# Mutating a minibinder against a PTS EIIA domain

The target was the PTS EIIA type-2 domain-containing protein from Lacticaseibacillus nasuensis.

Target sequence: MQILTTTMAGQTVQAAMTDLGRYFQEHAIIAEPAAFARAVAKREALGSTYIGAGIATPHYVAPGLTPTLVIARSQSPLAWPDGHTVHLCLVLVLPPGGADAQMIKLMTALADATWLQRLSTATLPVIQELIRQVMEG

Starting binder sequence: MIEEVVERMLRYRVVIFWLKYILKFSGGNLTKEDIEEAIKLIEKLSKEYKPLEPEYIKLKPKEKKKKKKN

This is the structural model for those sequences.
């Protein structure tokens, strides 16, 4: 799975997801940034993807995508729809049927409060390495 | 601490959702062992989450059963 890092300049959740949609388009990961933003908002409406420690896990599934995890740090505190403040998003992009064992290993790690807290206080390169180690280990 | 308990409940709820989502969208990319490990984790987290629910919620199980059959 491709693991990338970026920052989000938007000061609202909507603006941050718009930034990510354009980031994905510019890097040829997603062709339609508006479709990404709508899908993420639709998923959040079904139930918050906030997992604690200022971290949320938005996701997007569409045909033809390369499995990608984007570690996105917000430059501004984001007021998540559920009322929490988010500073880091772990954004998963998949084609249908693209889930694998590496994602199960990542979810196992995300259930660990100590490991999750390390992500919340680390730099983007360190977060990327921690996630890669869990997924490849 | 109450805040630590709430944070754990939020994390478990989302991780369980993700695991179920991954299982749904596996497309044959998971081995039997991977599926069994994911199910075990879901069961473990669900048990650890359940003791954090208020006692009074357990007093109304009959109303929830009628939803499932109708």
């Amino acid at each position: 799975m491709q693991i990338l890092t970026t920052t989000m300049a938007g000061q609202t959740v909507q603006a941050a997801m718009t930034d990510l949609g354009r980031y994905f388009q510019e890097h040829a990961i997603i062709a339609e940034p508006a479709a990404f933003a709508r899908a993420v908002a639709k998923r959040e409406a079904l139930g918050s993807t906030y997992i604690g420690a200022g971290i949320a896990t938005p996701h997007y599934v569409a045909p033809g995508l390369t499995p990608t995890l984007v570690i996105a740090r917000s430059q501004s505190p984001l007021a998540w729809p559920d009322g929490h403040t988010v500073h880091l998003c772990l954004v998963l992009v998949l084609p249908p049927g693209g889930a694998d064992a590496q994602m199960i290993k990542l979810m196992t790690a995300l259930a660990d409060a100590t490991w999750l807290q390390r992500l919340s206080t680390a730099t983007l390169p360190v977060i990327q390495e921690l996630i890669r180690q869990v997924m490849e280990g | 601490m109450i805040e630590e308990v709430v944070e754990r409940m939020l994390r478990y709820r989302v991780v369980i959702f993700w695991l179920k989502y991954i299982l749904k969208f596996s497309g044959g990319n998971l081995t039997k062992e991977d599926i069994e490990e994911a199910i075990k984790l879901i069961e473990k987290l669900s048990k650890e989450y359940k003791p954090l629910e208020p006692e009074y919620i357990k007093l109304k199980p009959k109303e929830k059963k009628k939803k499932k059959k109708n």

Every structure and outcome here was computed, so each verdict on binding reflects a prediction and not a laboratory measurement.

## Step 1: Glu7Leu and Phe17Trp

Glu7Leu and Phe17Trp together left the binder with much weaker predicted binding. In the starting design, which served as the template, both residues lay on the first helix: Glu7 grazed the target's Tyr50–Ala53 loop, and Phe17 rested against target Arg43. The variant could not be placed reliably on the target, so neither mutation could be singled out, and both were dropped.

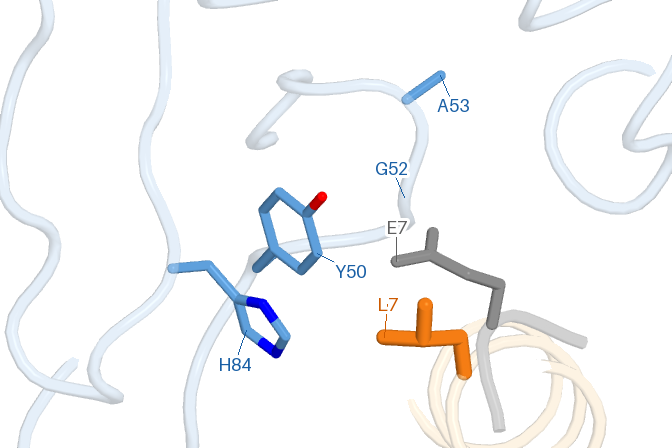
Glu7Leu near target Tyr50, Gly52, Ala53 and His84, with the old side chain gray, the new one orange and target residues blue. Throughout, dashed lines are the polar contacts of just the one model drawn; a bond that most other predictions lack is treated as absent in the text.

## Step 2: Leu30Ile

The Leu30Ile variant was predicted to bind far less tightly than the template. From the loop after the binder's first helix, Leu30 had lain against target Asp100, Ala101 and Ile104, whereas the variant had no dependable docked structure. Isoleucine is as large as leucine but branches closer to the backbone, which suggested that this site needed a particular shape as well as hydrophobicity.

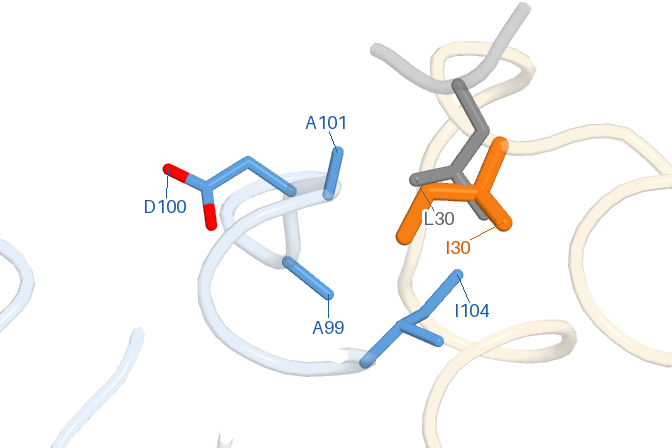
Leu30Ile beside target Ala99, Asp100, Ala101 and Ile104.

## Step 3: Val14Ile and Leu19Lys

With Val14Ile and Leu19Lys, estimated affinity fell far below the template's. On the first helix, Val14 had contacted target Thr49 and Ile51, and Leu19 had covered target Ile104 and Met107. No trustworthy complex emerged. Giving up leucine's fit against that nonpolar patch was a plausible cause, although the larger residue at position 14 could also have contributed.

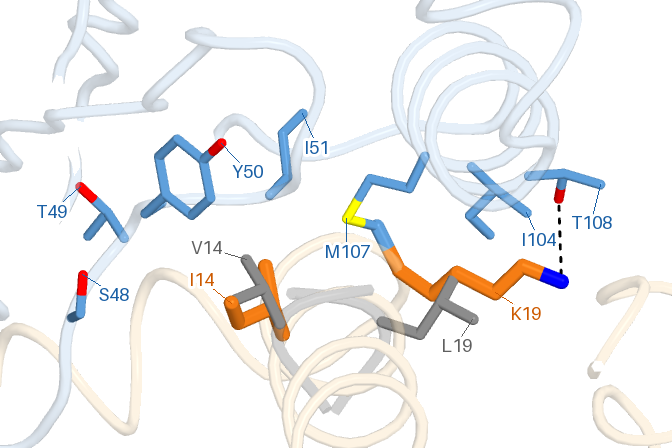
Val14Ile and Leu19Lys, with target residues including Thr49, Ile51, Ile104 and Met107.

## Step 4: Ile22Leu and Ser26Tyr

Ile22Leu with Ser26Tyr made for a much weaker binder in the prediction. Leu22, on the first helix, met target Ala99, Met103 and Ile104, just as isoleucine had. In the following loop, Tyr26 only brushed target Gly97 and Ala99, like the serine before it. Binder Asn29 lost its contact with target Asp100, but this small change hardly explained so large a drop.

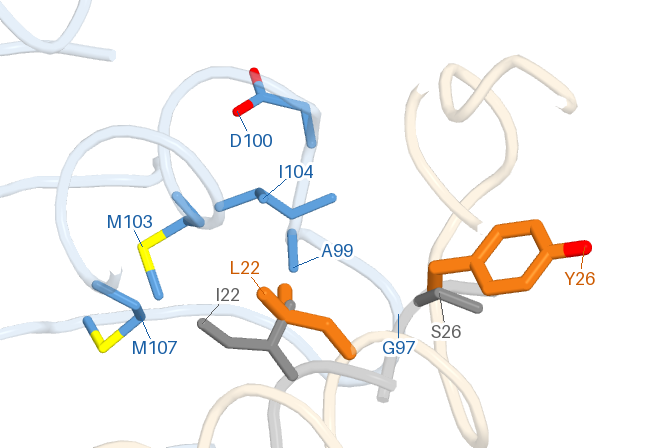
Ile22Leu and Ser26Tyr, with target residues including Gly97, Ala99, Met103 and Ile104.

## Step 5: Val15Ala

The Val15Ala variant was expected to bind less tightly than the template. Val15, on the first helix, had nestled against target Met107, Leu110 and Ala111, while alanine only skimmed Met107 and Ala111. The smaller side chain probably left this hydrophobic patch underfilled. Elsewhere, binder Arg13 lost its hydrogen bond to the backbone of target Ser48, and binder Asp34 gained contact with target Ala101.

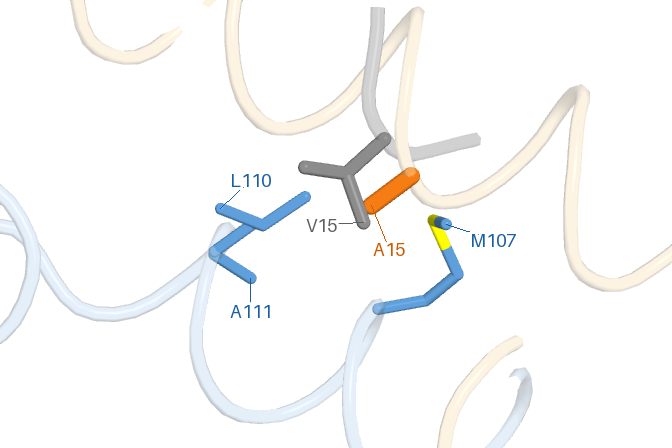
Val15Ala facing target Met107, Leu110 and Ala111.

## Step 6: Ala38Gln

The Ala38Gln variant's estimated affinity was far lower than the template's. Position 38, on the binder's second helix, touched target Ile104 both before and after, so the contacts did not account for the loss. One possibility was that a long, polar glutamine fitted poorly in a nonpolar space that had suited alanine's methyl group.

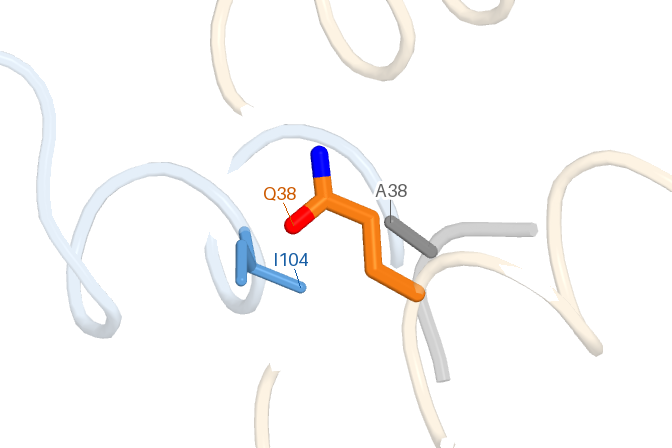
Ala38Gln next to target Ile104.

## Step 7: Phe17His and Phe25Tyr

Phe17His and Phe25Tyr left an equally good binder by prediction, and the template was kept. His17 leaned on target Arg43 as phenylalanine had. At the end of the first helix, Phe25 had made backbone-to-backbone hydrogen bonds with target Gly97, Gly98 and Ala99, of which Tyr25 retained the link to Gly97. Both positions apparently tolerated a more polar ring, at least in combination.

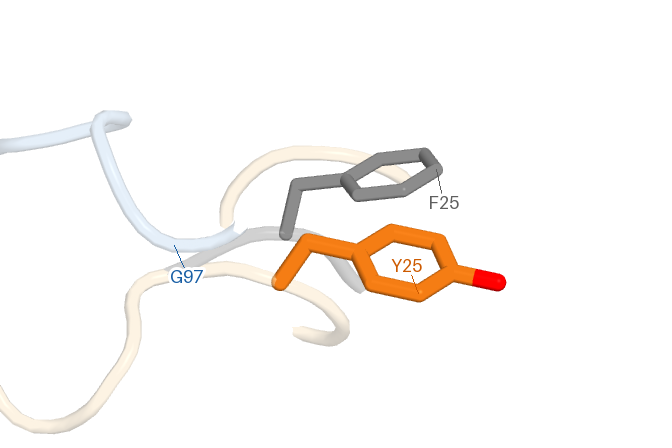
Phe25Tyr beside target Gly97.

## Step 8: Phe17Trp and Glu63Asp

The variant carrying Phe17Trp and Glu63Asp was predicted to bind more tightly, and it became the new template. Where Phe17 had rested on target Arg43, Trp17 lay against target His59, a strand residue whose ring can pair well with a broad indole. Position 63, in the binder's tail, made no lasting target contact in either form. Tryptophan was therefore the likelier contributor, though the pair was not separated.

Binder Asp34 also gained contact with target Ala101. Binder Arg13 lost its hydrogen bond to the target's Ser48 backbone, and binder Asn29 came away from target Asp100.

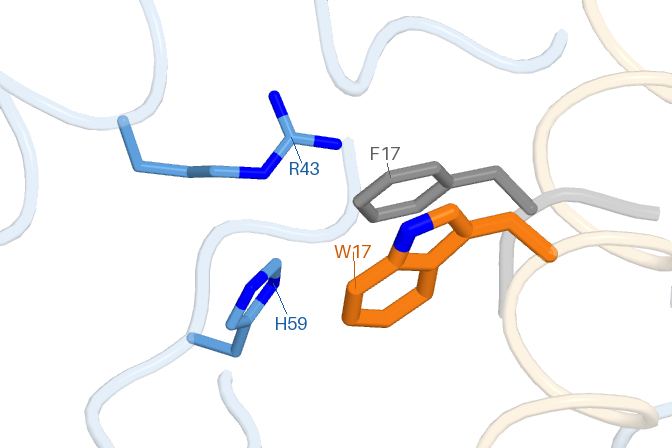
Phe17Trp with target Arg43 and His59.

## Step 9: Leu19Val and Asp34Leu

With Leu19Val and Asp34Leu, estimated affinity was far below that of the new template. The shorter Val19 still touched target Met107 but no longer reached Ile104. On the second helix, Leu34 kept aspartate's contact with target Ala101 and added Ile104, while binder Glu37 lost a salt bridge to target Lys105. As in step 3, replacing Leu19 accompanied a large loss, hinting that its reach mattered, but again a second mutation was present.

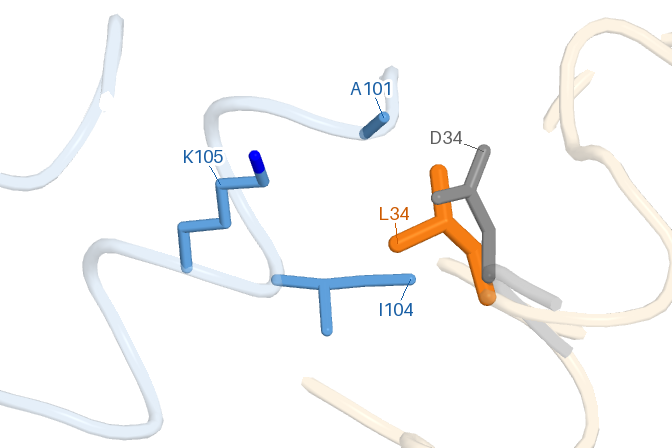
Asp34Leu near target Ala101, Ile104 and Lys105.

## Step 10: Glu7Leu

Glu7Leu alone left the binder weaker in the prediction. In this template, Glu7 hydrogen-bonded to target Tyr50 and lay against Tyr50 and Gly52. Leucine, whose side chain cannot form hydrogen bonds, made only glancing contact with target Tyr50 and His84. The loop seemed to favor a polar partner here, and Glu7Leu may likewise have contributed to the loss in step 1.

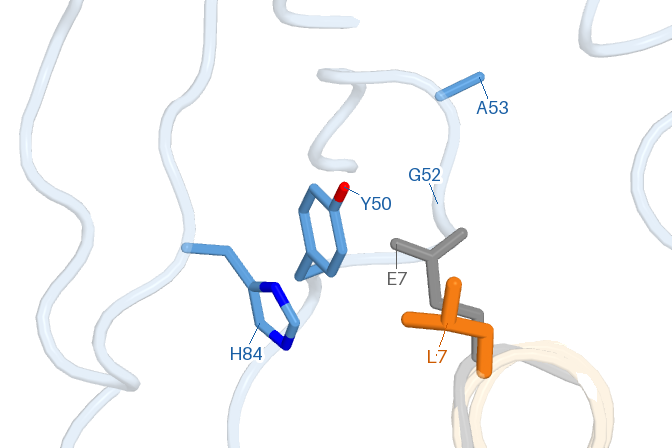
Glu7Leu near target Tyr50, Gly52, Ala53 and His84.

## Step 11: Trp18Phe and Leu30Lys

The variant with Trp18Phe and Leu30Lys was expected to bind far less tightly, and its position on the target was uncertain. From the first helix, Trp18 had spanned target His59, Leu92, Leu94, Met103 and Met107, a largely hydrophobic surface that a smaller ring might cover poorly. Lysine also put a charge where Leu30 had met target Ala101 and Ile104. Given Leu30's sensitivity in step 2, the loss could not be assigned to Trp18Phe alone.

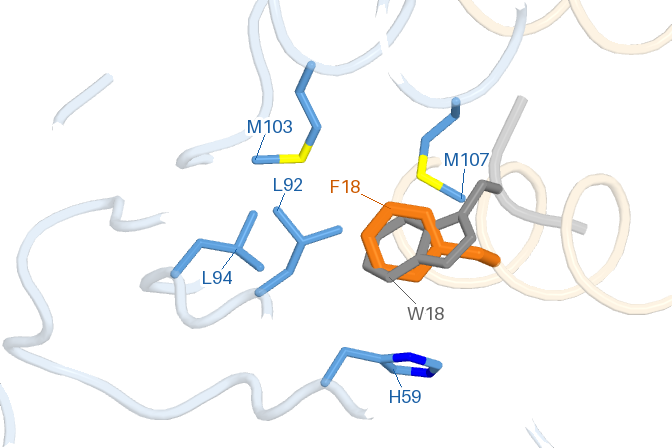
Trp18Phe among target His59, Leu92, Leu94, Met103 and Met107.

## Step 12: Glu37Asp

The Glu37Asp variant's estimated affinity was close to the template's, and the mutation was not kept. Glu37, on the second helix, had touched target Ile104 and formed a salt bridge with target Lys105. The shorter aspartate held neither contact, while binder Glu7 gained a hydrogen bond to the backbone of target Ala53. The salt bridge appeared dispensable, as charge pairs exposed to water often are.

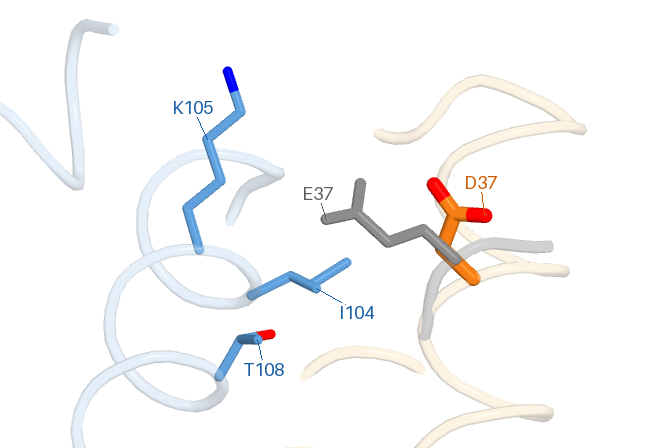
Glu37Asp near target Ile104, Lys105 and Thr108.

## Step 13: Ile22Ser and Asp34Tyr

Ile22Ser and Asp34Tyr yielded a far weaker binder by prediction, with no reliable docked arrangement. Ile22 had filled the space by target Ala99, Met103 and Ile104, which a small, polar serine would probably fit poorly. Tyrosine added considerable bulk where Asp34 had touched target Ala101, so either change could have done harm.

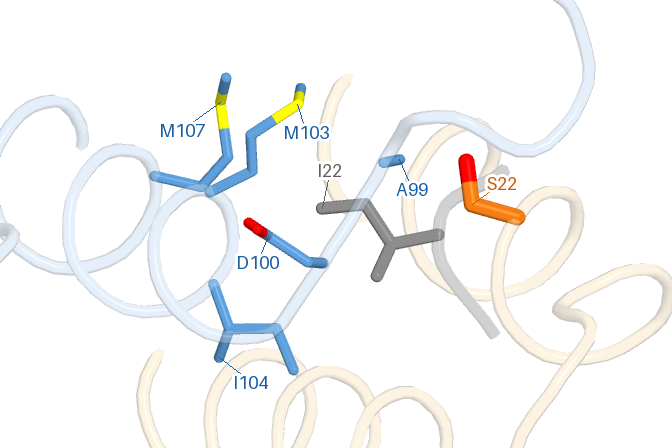
Ile22Ser, with the variant laid onto the earlier design's pose, near target Ala99, Met103 and Ile104.

## Step 14: Leu10Gln and Leu45Phe

The variant with Leu10Gln and Leu45Phe was predicted to bind about as tightly as the template, which stayed in place. On the first helix, Leu10 had only grazed target Tyr50 and His84, whereas Gln10 lay against Tyr50 and hydrogen-bonded to the backbone of target Ser48 and Tyr50. On the second helix, Phe45 kept leucine's contact with target Ala111. Binder Glu37 lost its contact with target Ile104 and its salt bridge to Lys105. The new hydrogen bonds brought no net gain, perhaps because they merely replaced bonds to water.

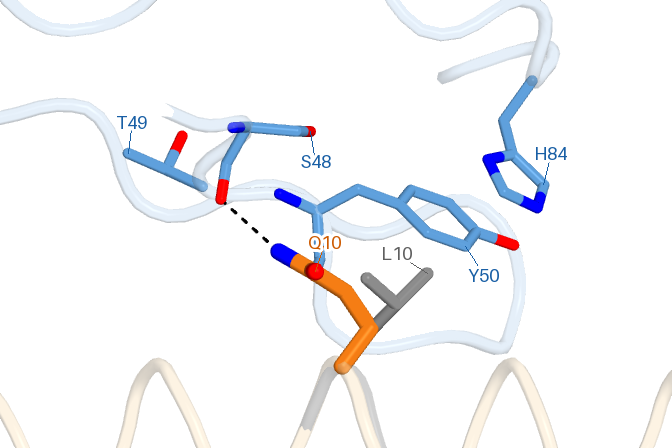
Leu10Gln beside target Ser48, Thr49, Tyr50 and His84.

## Step 15: Glu37Lys and Pro61Ala

With Glu37Lys and Pro61Ala, estimated affinity stayed near the template's, and neither was adopted. Lys37 gave up glutamate's contacts with target Ile104 and Lys105, and position 61, in the tail, had no consistent target contact before or after. Binder Glu7 again bonded to the target's Ala53 backbone, while binder Asp34 left target Ala101. That even a charge reversal was tolerated strengthened the case that the salt bridge mattered little.

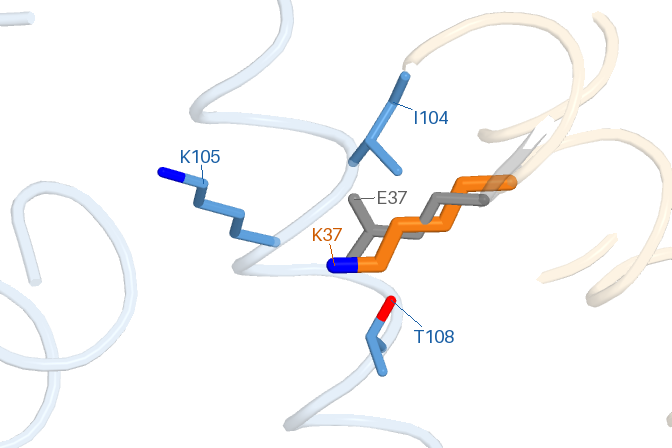
Glu37Lys near target Ile104, Lys105 and Thr108.

## Step 16: Ile22Leu

Ile22Leu by itself left the binder much weaker in the prediction. Leucine kept isoleucine's contacts with target Ala99 and Met103 but lost Ile104. Binder Trp18 traded contact with target Met103 for a hydrogen bond to target Thr57, binder Tyr21 gained target Val61, and binder Glu37 lost target Ile104 and Lys105.

In step 4, Leu22 had still touched Ile104 and that variant also fared badly, so the missing contact was unlikely to be the whole explanation. Isoleucine's branching probably seated the helix in a way leucine's could not.

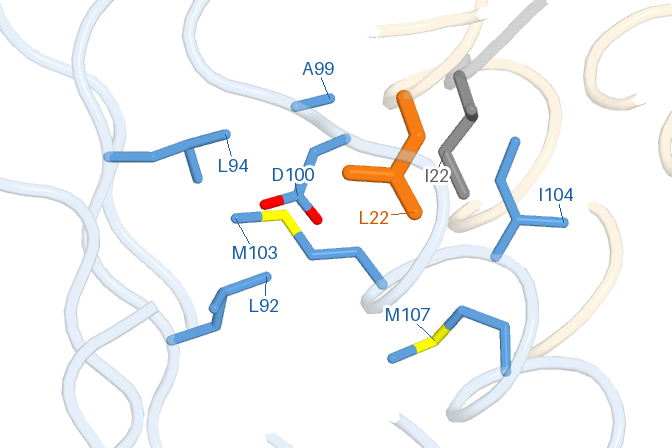
Ile22Leu, with target residues including Ala99, Met103, Ile104 and Met107.

## Step 17: Ser26Ala and Leu30Tyr

The variant with Ser26Ala and Leu30Tyr was expected to bind far less tightly and could not be docked with any certainty. Ser26 had made only slight contact with target Gly97 and Ala99, while Leu30 had sat against target Asp100, Ala101 and Ile104. A bulky tyrosine there was the likelier problem, consistent with steps 2 and 11, although serine might also have helped shape the binder's loop.

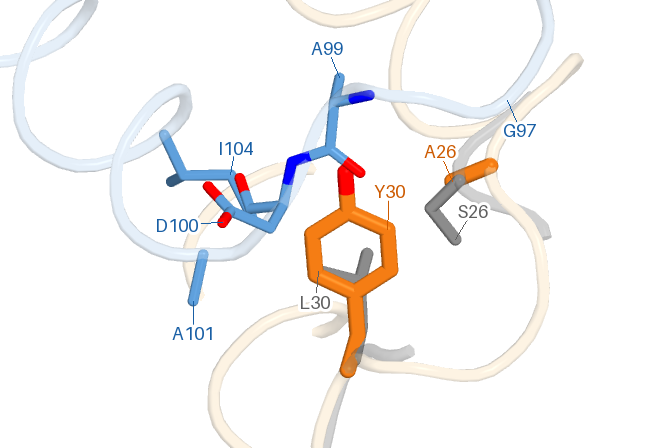
Leu30Tyr and Ser26Ala near target Gly97, Ala99, Asp100, Ala101 and Ile104.

## Step 18: Glu37Ser

The Glu37Ser variant's estimated affinity was similar to the template's, so glutamate stayed. Serine lost the salt bridge to target Lys105 and only brushed target Ile104. With acidic, basic and neutral replacements all tolerated, position 37 seemed to contribute little.

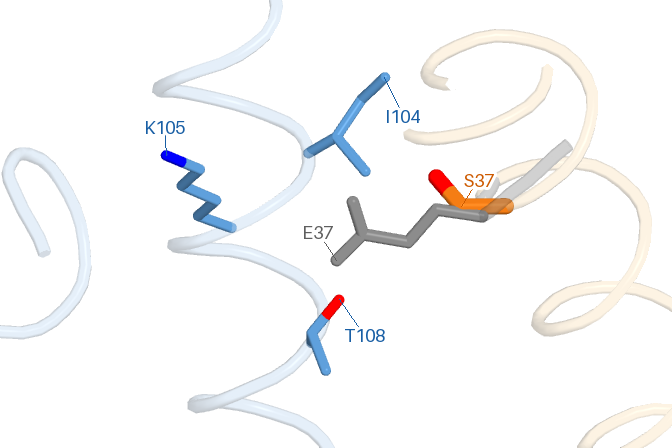
Glu37Ser near target Ile104, Lys105 and Thr108.

## Step 19: Pro51Glu

Pro51Glu made the binder stronger in the prediction and was carried forward. Position 51, in the second helix, had no persistent target contact as either residue. Binder Glu7 gained a hydrogen bond to the target's Ala53 backbone, but that bond had appeared in steps 12 and 15 without benefit, so the contacts did not explain the gain. Proline lacks the backbone NH used in helical hydrogen bonding, and replacing it may have steadied the binder's fold.

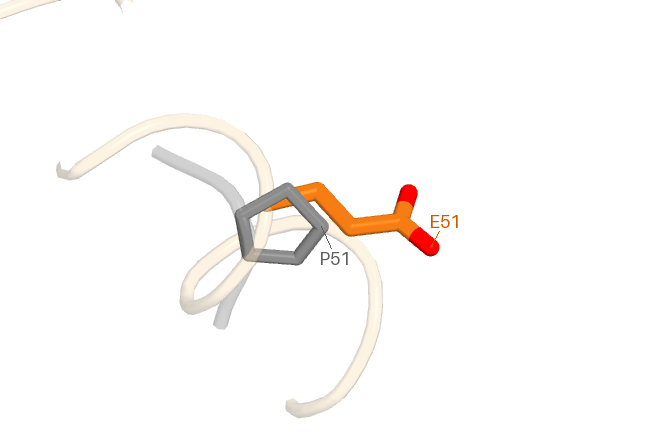
Pro51Glu, with no target residue close enough to be drawn.

## The final design

The best design carried Phe17Trp, Pro51Glu and Glu63Asp. It was predicted to bind far better than the starting design, and its interface was modelled with confidence.

Final binder sequence: MIEEVVERMLRYRVVIWWLKYILKFSGGNLTKEDIEEAIKLIEKLSKEYKELEPEYIKLKPKDKKKKKKN

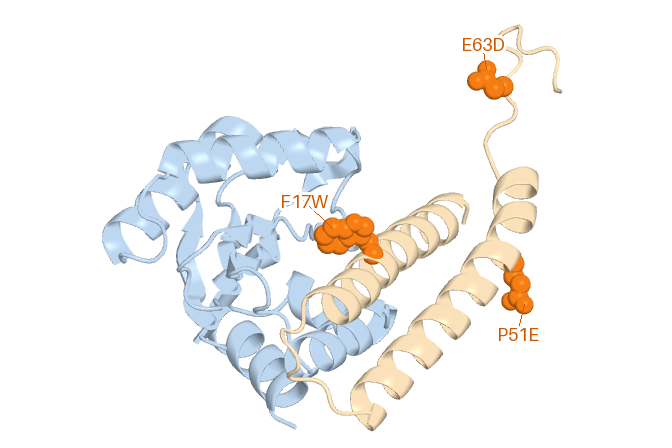
The final complex, with the target pale blue, the binder pale orange and the side chains that differ from the start as orange spheres.

## What this target wants from a binder

The predictions favored closely fitted nonpolar side chains along the target helix running from Ala101 to Ala111. Single mutations gave the clearest evidence: the binder did better with valine at 15, isoleucine at 22, leucine at 30 and a small alanine at 38. Leu19 and Trp18, the latter reaching across to target His59 and Leu92, also looked important, though they were changed only in pairs. Binder Arg11, Val14, Leu41 and Leu45 made further contacts whose individual worth was not tested.

Toward the edges, the predictions favored glutamate at binder position 7, hydrogen-bonding to the target's Tyr50–Ala53 loop, and probably tryptophan at 17 against target His59. Away from the interface, glutamate was preferred to proline at binder position 51.

The changes to avoid were shrinking Val15, enlarging Ala38, replacing Glu7 with leucine, and treating leucine and isoleucine as interchangeable at 22 or 30. A salt bridge to target Lys105 and extra hydrogen bonds from binder position 10 offered little predicted benefit compared with preserving the shape of the hydrophobic core.